The target is a plasmid stabilization protein.

Target sequence: MIYRVIVTARANADTIEAFRFKIEQSTQAAARWLAGLEKAIAKLSKFPERHPVAEEESERLGITLRQMIYGKKPGTYRLLFSIEDDAVVLHFIRHSARNLIDPGED

Starting minibinder sequence: QSLEEYLKKGHIPADYFFEQYKLALEAIKNGSDEAAEELASMGDDSPEADRIVKELLELIEEERSR

In silico complex, binder last:
């Protein structure tokens, strides 16, 4: 089954922060990061259930979230997503060093 | 959930999402005013799109000032 990929407002905000960080390094670093992210997100359209459940985040939010690791250390990101009937919904894009979803954070 | 329900929450298709960042990158890398203007027009699609576009336009201005 091929899923549409939908990006939440929060995941877009997460991406802005990451993109800003990469741009400060160089425009070339940002370009490579963005192209790789697009490819990683496209992989979620097929077999999204093969990615492990993010147990702590799933329990905290009351929905099943799965994770995909994007990038190479030390700059990896966790892509946190849910699988819906007709779409994969990308909820968060978090730098791995700051993985936790804080319930008090807006 | 249907696509309409996602759009009401300010969620967007992935290709639309990446177009915003590609335009921002072109505006920074090549100094393209056309890319910045096109990015600005995408903010009309929803309040959340407007917020993201404003953040990216601010980033463009910051990088052009370096």

All structures and outcomes described here are computed; none has been measured in an experiment.

The first mutant, Q20T/A24W, is strongly disfavored by the calculation. Binder Gln20 hydrogen-bonds to target Asn12, and threonine does not. Trp24 reaches the target's Phe19 and Ile23, but neighboring binder Tyr21 loses its hydrogen bonds to the target backbone. The bulky ring may disturb the fit. The starting design remains the current lead.

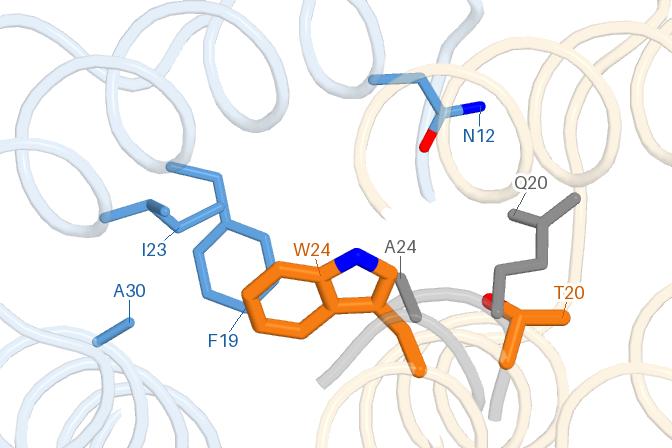
A24W and Q20T near target Asn12, Phe19 and Ile23, with old side chains gray, new ones orange and target residues blue. Dashes in these pictures mark polar contacts in a single prediction; the text counts only contacts that most of the models share.

Q1K/F17P/R51V is a poorer predicted binder. Phe17 in the binder's second helix lies against target Val7, Asn12 and Thr15, whereas proline keeps only Asn12. The binder shifts, and its Ala14 loses a backbone hydrogen bond to target Val5. Proline, which tends to distort helices, is the likeliest cause, since positions 1 and 51 have little contact with the target.

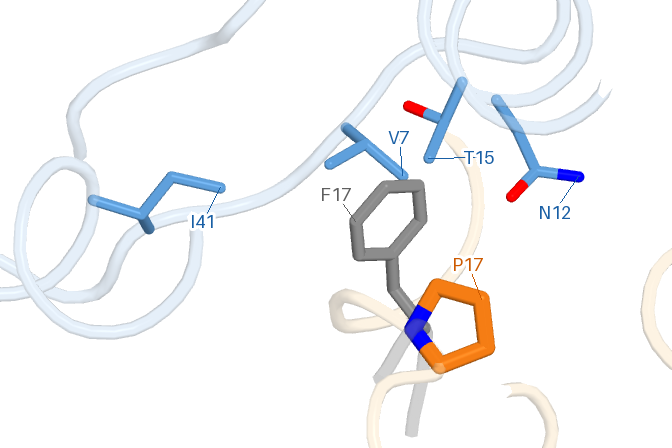
F17P with target Val7, Asn12 and Thr15.

With R51F/I52M/E55Y, computed binding goes down. In the binder's fourth helix, Ile52 touches target Asn12 and Ile16, but methionine retains only Asn12. Tyr55 meets target Ile16 just as glutamate did, and Phe51 finds no partner, so the larger side chains seem to add little.

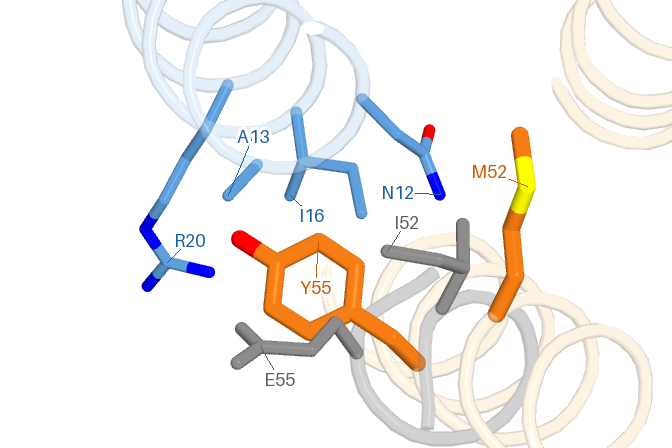
I52M and E55Y beside target Asn12 and Ile16.

A14S/F17L/K22L is expected to reduce affinity. Binder Ser14 preserves the backbone bond to target Val5, but Leu17 reaches only Val7, leaving Asn12 and Thr15. Binder Leu22 trades lysine's salt bridge with target Glu38 for a nonpolar contact with Leu34. Either loss could be responsible.

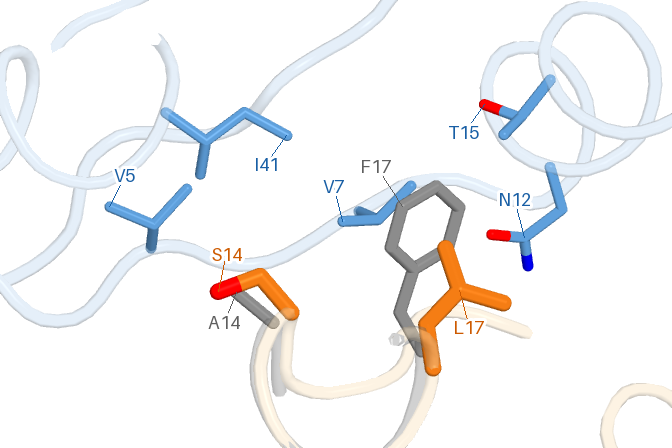
F17L and A14S with target Val5, Val7, Asn12 and Thr15.

Y21L/E63R is a much better predicted binder and becomes the current lead. Binder Tyr21 hydrogen-bonded to target Asn12 and the Ile16 backbone; leucine gives up those bonds and keeps the hydrophobic contacts with Phe19 and Leu34. Binder Phe17 now reaches target Ile16, and Gly10 gains a backbone bond to target Ala9, suggesting that the smaller side chain lets the binder settle better. Arg63 still touches target Ile23 and forms a salt bridge with Glu24, which glutamate would tend to repel. Either edit or both may account for the gain.

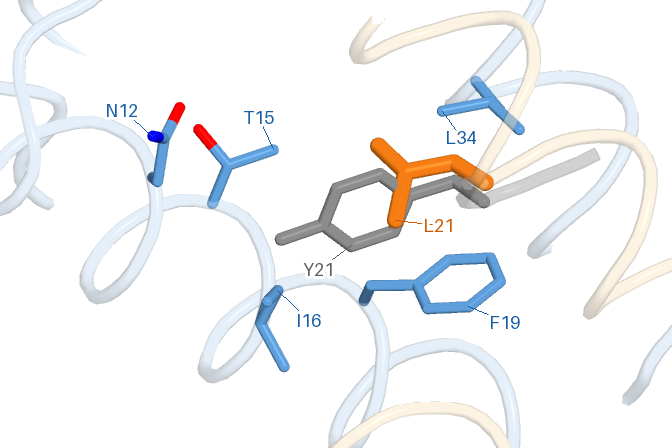
Y21L among target Asn12, Ile16, Phe19 and Leu34.

The predicted effect of I28W/R51Y is strongly negative. Binder Trp28 touches target Ile23, as isoleucine already did, and Tyr51 loses arginine's light contact with the target. The backbone bond from binder Gly10 to target Ala9 also disappears. The added bulk may unseat the binder, though the contacts do not explain so large a drop.

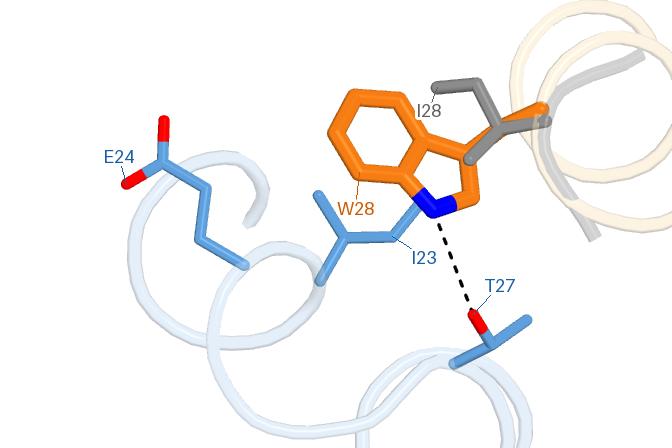
I28W near target Ile23, Glu24 and Thr27.

For A14S/L25N/L56G, computed binding falls sharply, and the binder cannot be placed reliably. In the current lead, binder Leu25 covers target Phe19, Ala30 and Ala31, and Leu56 also meets Phe19. A polar asparagine and a helix-weakening glycine would plausibly strip this hydrophobic patch of its cover, although Ser14 may contribute too.

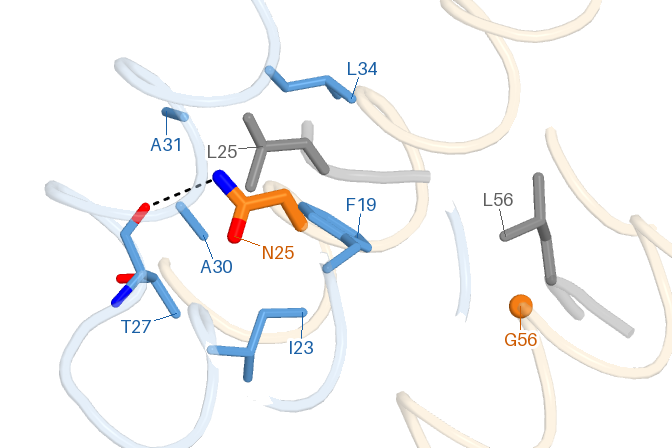
L25N and L56G around target Phe19, Ala30 and Ala31.

The calculation disfavors F18Y/L59A. Binder Phe18 rests against target Leu34, Leu37, Glu38 and Ile41. Tyrosine hydrogen-bonds to Glu38 but leaves Leu37 and Ile41, and the salt bridges from binder Lys22 and Arg63 are lost. Binder Ala59 gives up leucine's contact with target Phe19 and only grazes Arg20. The new hydrogen bond apparently cannot repay these losses.

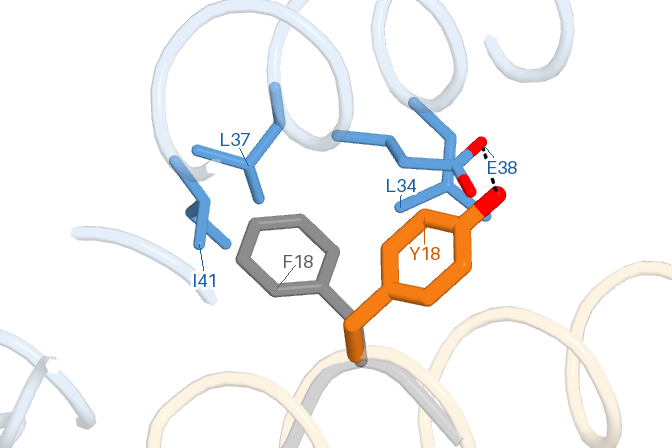
F18Y with target Leu34, Leu37, Glu38 and Ile41.

I12V/L59S/E62D is expected to reduce affinity greatly, and it yields no dependable model of the complex. In the current lead, binder Ile12 sits in a loop, bonded through its backbone to target Val7. Binder Leu59 lies against target Phe19 and Arg20, while Glu62 pairs with that arginine. All the replacements are shorter and serine is polar, so several supports may weaken at once.

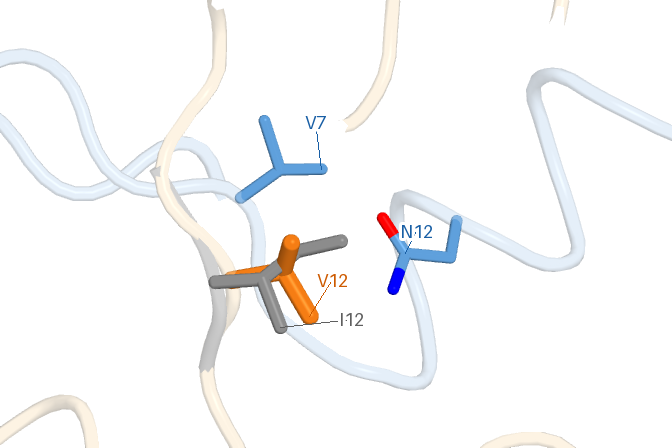
I12V beside target Val7 and Asn12.

Y6I/F18L/E48S has a negative predicted effect. Tyr6 in the binder's first helix spans target Ile6, Ala87 and Val89 and hydrogen-bonds to Glu84; isoleucine keeps only Ile6. Binder Leu18 no longer reaches target Leu34, and Ser48 loses glutamate's contacts with target Ala9 and Asn12. The smaller side chains cover less of the target, a likely source of the decline.

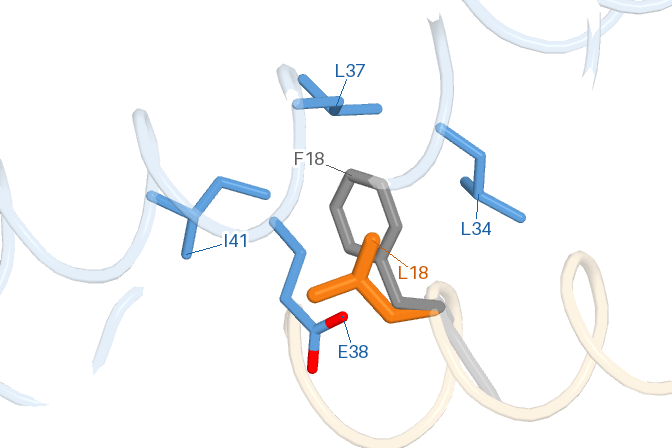
F18L facing target Leu34, Leu37, Glu38 and Ile41.

H11M/K29A/D44K is favored by the calculation and is carried forward as the current lead. In the binder's loop, Met11 keeps histidine's contacts with target Ile6 and Thr8 and extends to Val89. A flexible, nonpolar chain suits these strand residues and could explain the gain, but it is not tested alone. Binder Ala29 touches target Thr27 as lysine did, and position 44 stays out of contact.

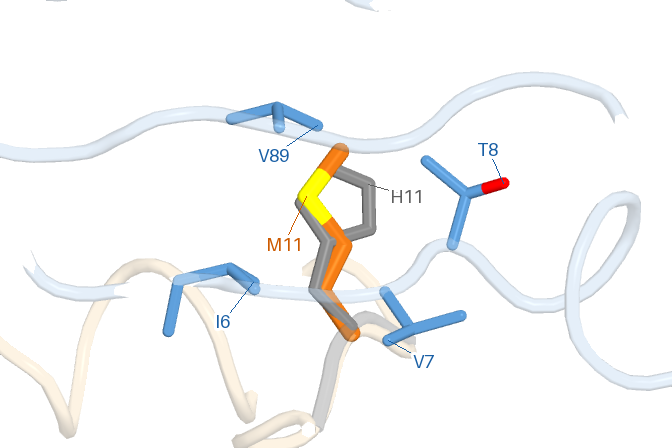
H11M with target Ile6, Thr8 and Val89.

Computed binding goes down with L3E/K9R/F17M. Binder Glu3 and Arg9 form new salt bridges with target Arg4 and Glu84, respectively. Met17 keeps target Asn12 and Thr15 but exchanges Ile16 for Val7, and binder Ile52 also loses Ile16. Exposed salt bridges compete with water and often add little, so they may not offset the loss of the phenyl ring.

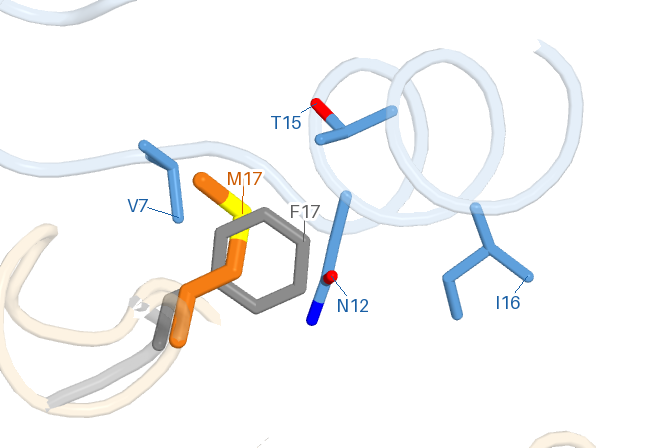
F17M among target Val7, Asn12, Thr15 and Ile16.

L21F/K22N is a far poorer predicted binder. Binder Phe21 adds target Thr15 and Ile16 to leucine's contacts, while Phe17 loses Ile16, much as when position 21 was tyrosine. A ring here may crowd its neighbor. Binder Asn22 also gives up the salt bridge with target Glu38, so the ring cannot take all the blame.

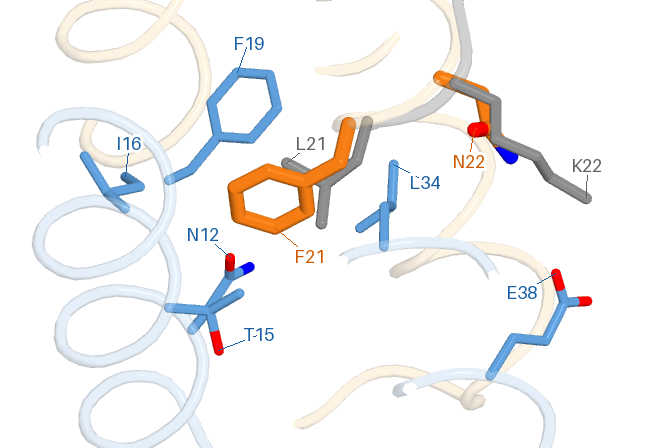
L21F and K22N with target Ile16, Phe19, Leu34 and Glu38.

The calculation strongly disfavors K22R/R51Q/L56I. Binder Arg22 retains the salt bridge with target Glu38, Gln51 makes no lasting contact, and Ile56 rests against target Ile16. Binder Glu48 leaves target Ala9 and Asn12, and Leu25 moves from target Ala30 toward Thr27. These modest changes do not readily explain the size of the loss.

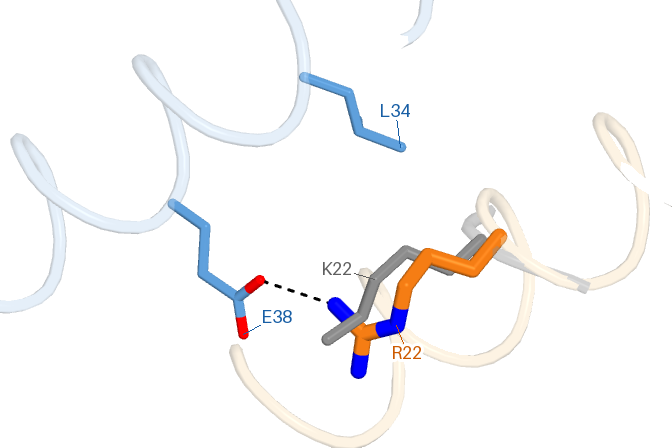
K22R near target Leu34 and Glu38.

F18M/E55R is expected to reduce affinity. Binder Met18 touches the same target residues as phenylalanine, and Arg55 stays against target Ile16. Elsewhere, binder Leu25 loses target Ala30 and Ile52 loses Ile16. A rigid ring may fill the site at position 18 better than a flexible chain, or the charge reversal at 55 may be costly.

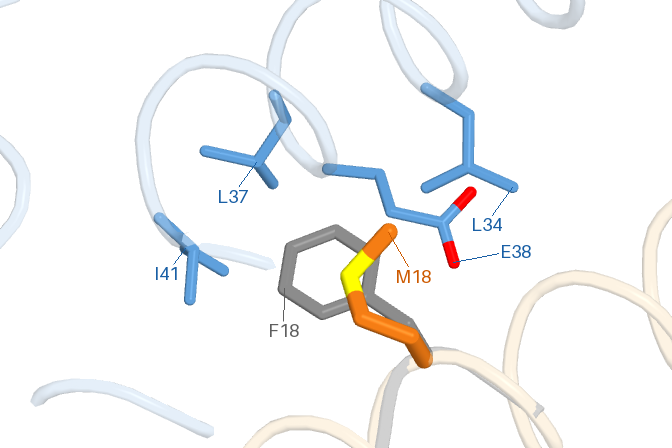
F18M against target Leu34, Leu37, Glu38 and Ile41.

M11Q/E48K/R51V leaves computed binding about the same, and the current lead stays. Binder Gln11 keeps target Ile6 but loses Thr8 and Val89, Lys48 leaves target Ala9 and Asn12, and Val51 makes no contact. These interactions seem dispensable, unless the new contacts of binder Ile12 and Phe17 with target Val7 compensate. That also casts doubt on crediting Met11 for the earlier gain.

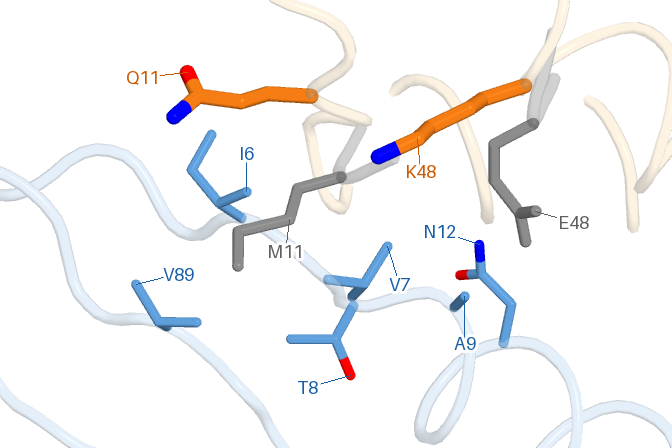
M11Q and E48K with target Ile6, Thr8, Ala9, Asn12 and Val89.

L21A/A24F/L59Q has a large negative predicted effect. Binder Ala21 keeps target Leu34 but cannot reach Phe19. Gln59 loses the target's Phe19 and Arg20, and Phe24 finds no stable partner. Although binder Leu39 now meets Phe19, losing the leucines that flanked that ring is a plausible cause.

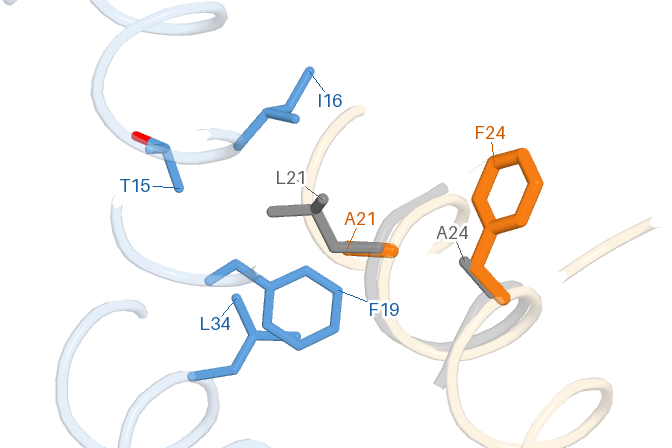
L21A and A24F around target Phe19 and Leu34.

F18S/A29H is disfavored by the calculation. Binder Ser18 hydrogen-bonds to target Glu38 but abandons Leu34, Leu37 and Ile41, while His29 adds a hydrogen bond to target Thr27. As with tyrosine at position 18, new polar contacts appear unable to replace the fit of phenylalanine.

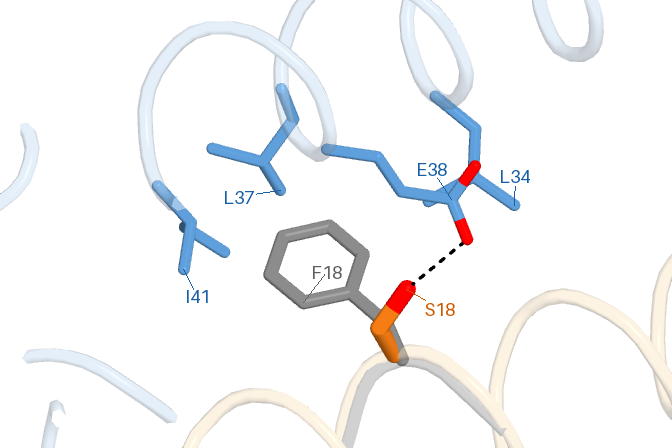
F18S with target Leu34, Leu37, Glu38 and Ile41.

The predicted effect of I52V/R63M is roughly neutral, so neither edit is kept. Binder Val52 retains target Asn12 and loses Ile16. Met63 lies along target Ile23 and Glu24 without a salt bridge, and binder Arg66 comes close to the like-charged target Arg20. The salt bridge at position 63 thus looks optional; any earlier benefit there may have come from removing the negative charge.

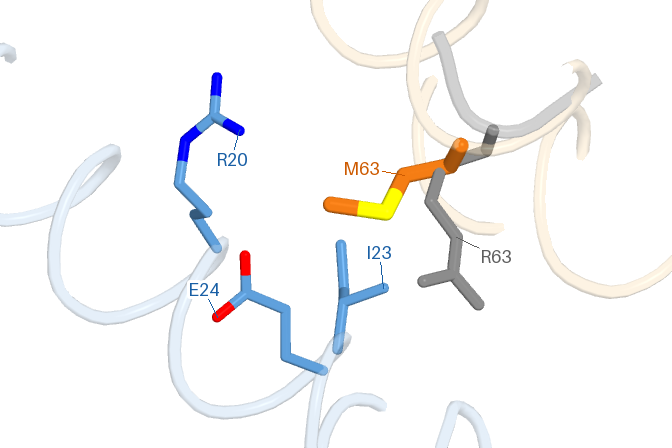
R63M beside target Arg20, Ile23 and Glu24.

The best design overall carries Y21L/E63R and H11M/K29A/D44K. It is a far better predicted binder than the starting design, and its interface is modelled with confidence.

Final sequence: QSLEEYLKKGMIPADYFFEQLKLALEAIANGSDEAAEELASMGKDSPEADRIVKELLELIEERRSR

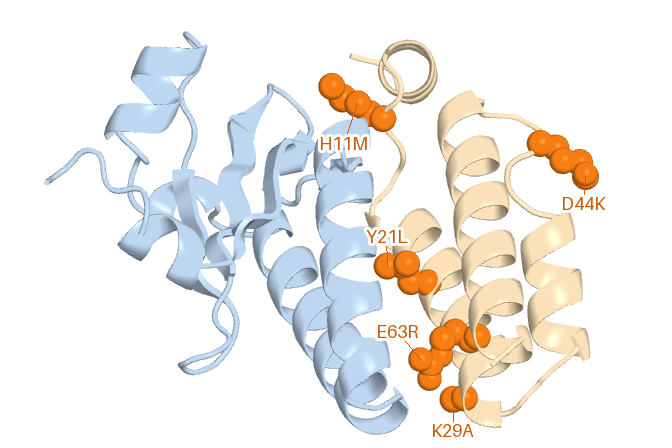
The final complex, with the target pale blue, the binder pale orange and the side chains that differ from the start as orange spheres.

The predictions favor a closely fitted hydrophobic center, although every inference rests on edits made in groups. On the binder, that means Phe18 against target Leu34, Leu37 and Ile41, Phe17 against target Asn12, Thr15 and Ile16, and leucines at 21, 25 and 59 around target Phe19. Position 21 appears to need a medium-sized aliphatic side chain, since designs with a ring or alanine there fare worse.

At one edge, the favored design bonds the backbone of binder positions 10, 12 and 14 to target Ala9, Val7 and Val5, with Tyr6 and Met11 covering target Ile6. Around the rim, binder Lys22 pairs with target Glu38, Glu62 with target Arg20, and Arg63 with target Glu24. Positions 11, 48, 51, 52 and 63 tolerate some substitutions, including methionine at 63.

The calculations argue against bulky rings at binder positions 24 and 28, proline at 17, glycine at 56, and small or polar replacements for the central hydrophobic residues. Extra hydrogen bonds and salt bridges are not predicted to make up for a poorer fit in that center.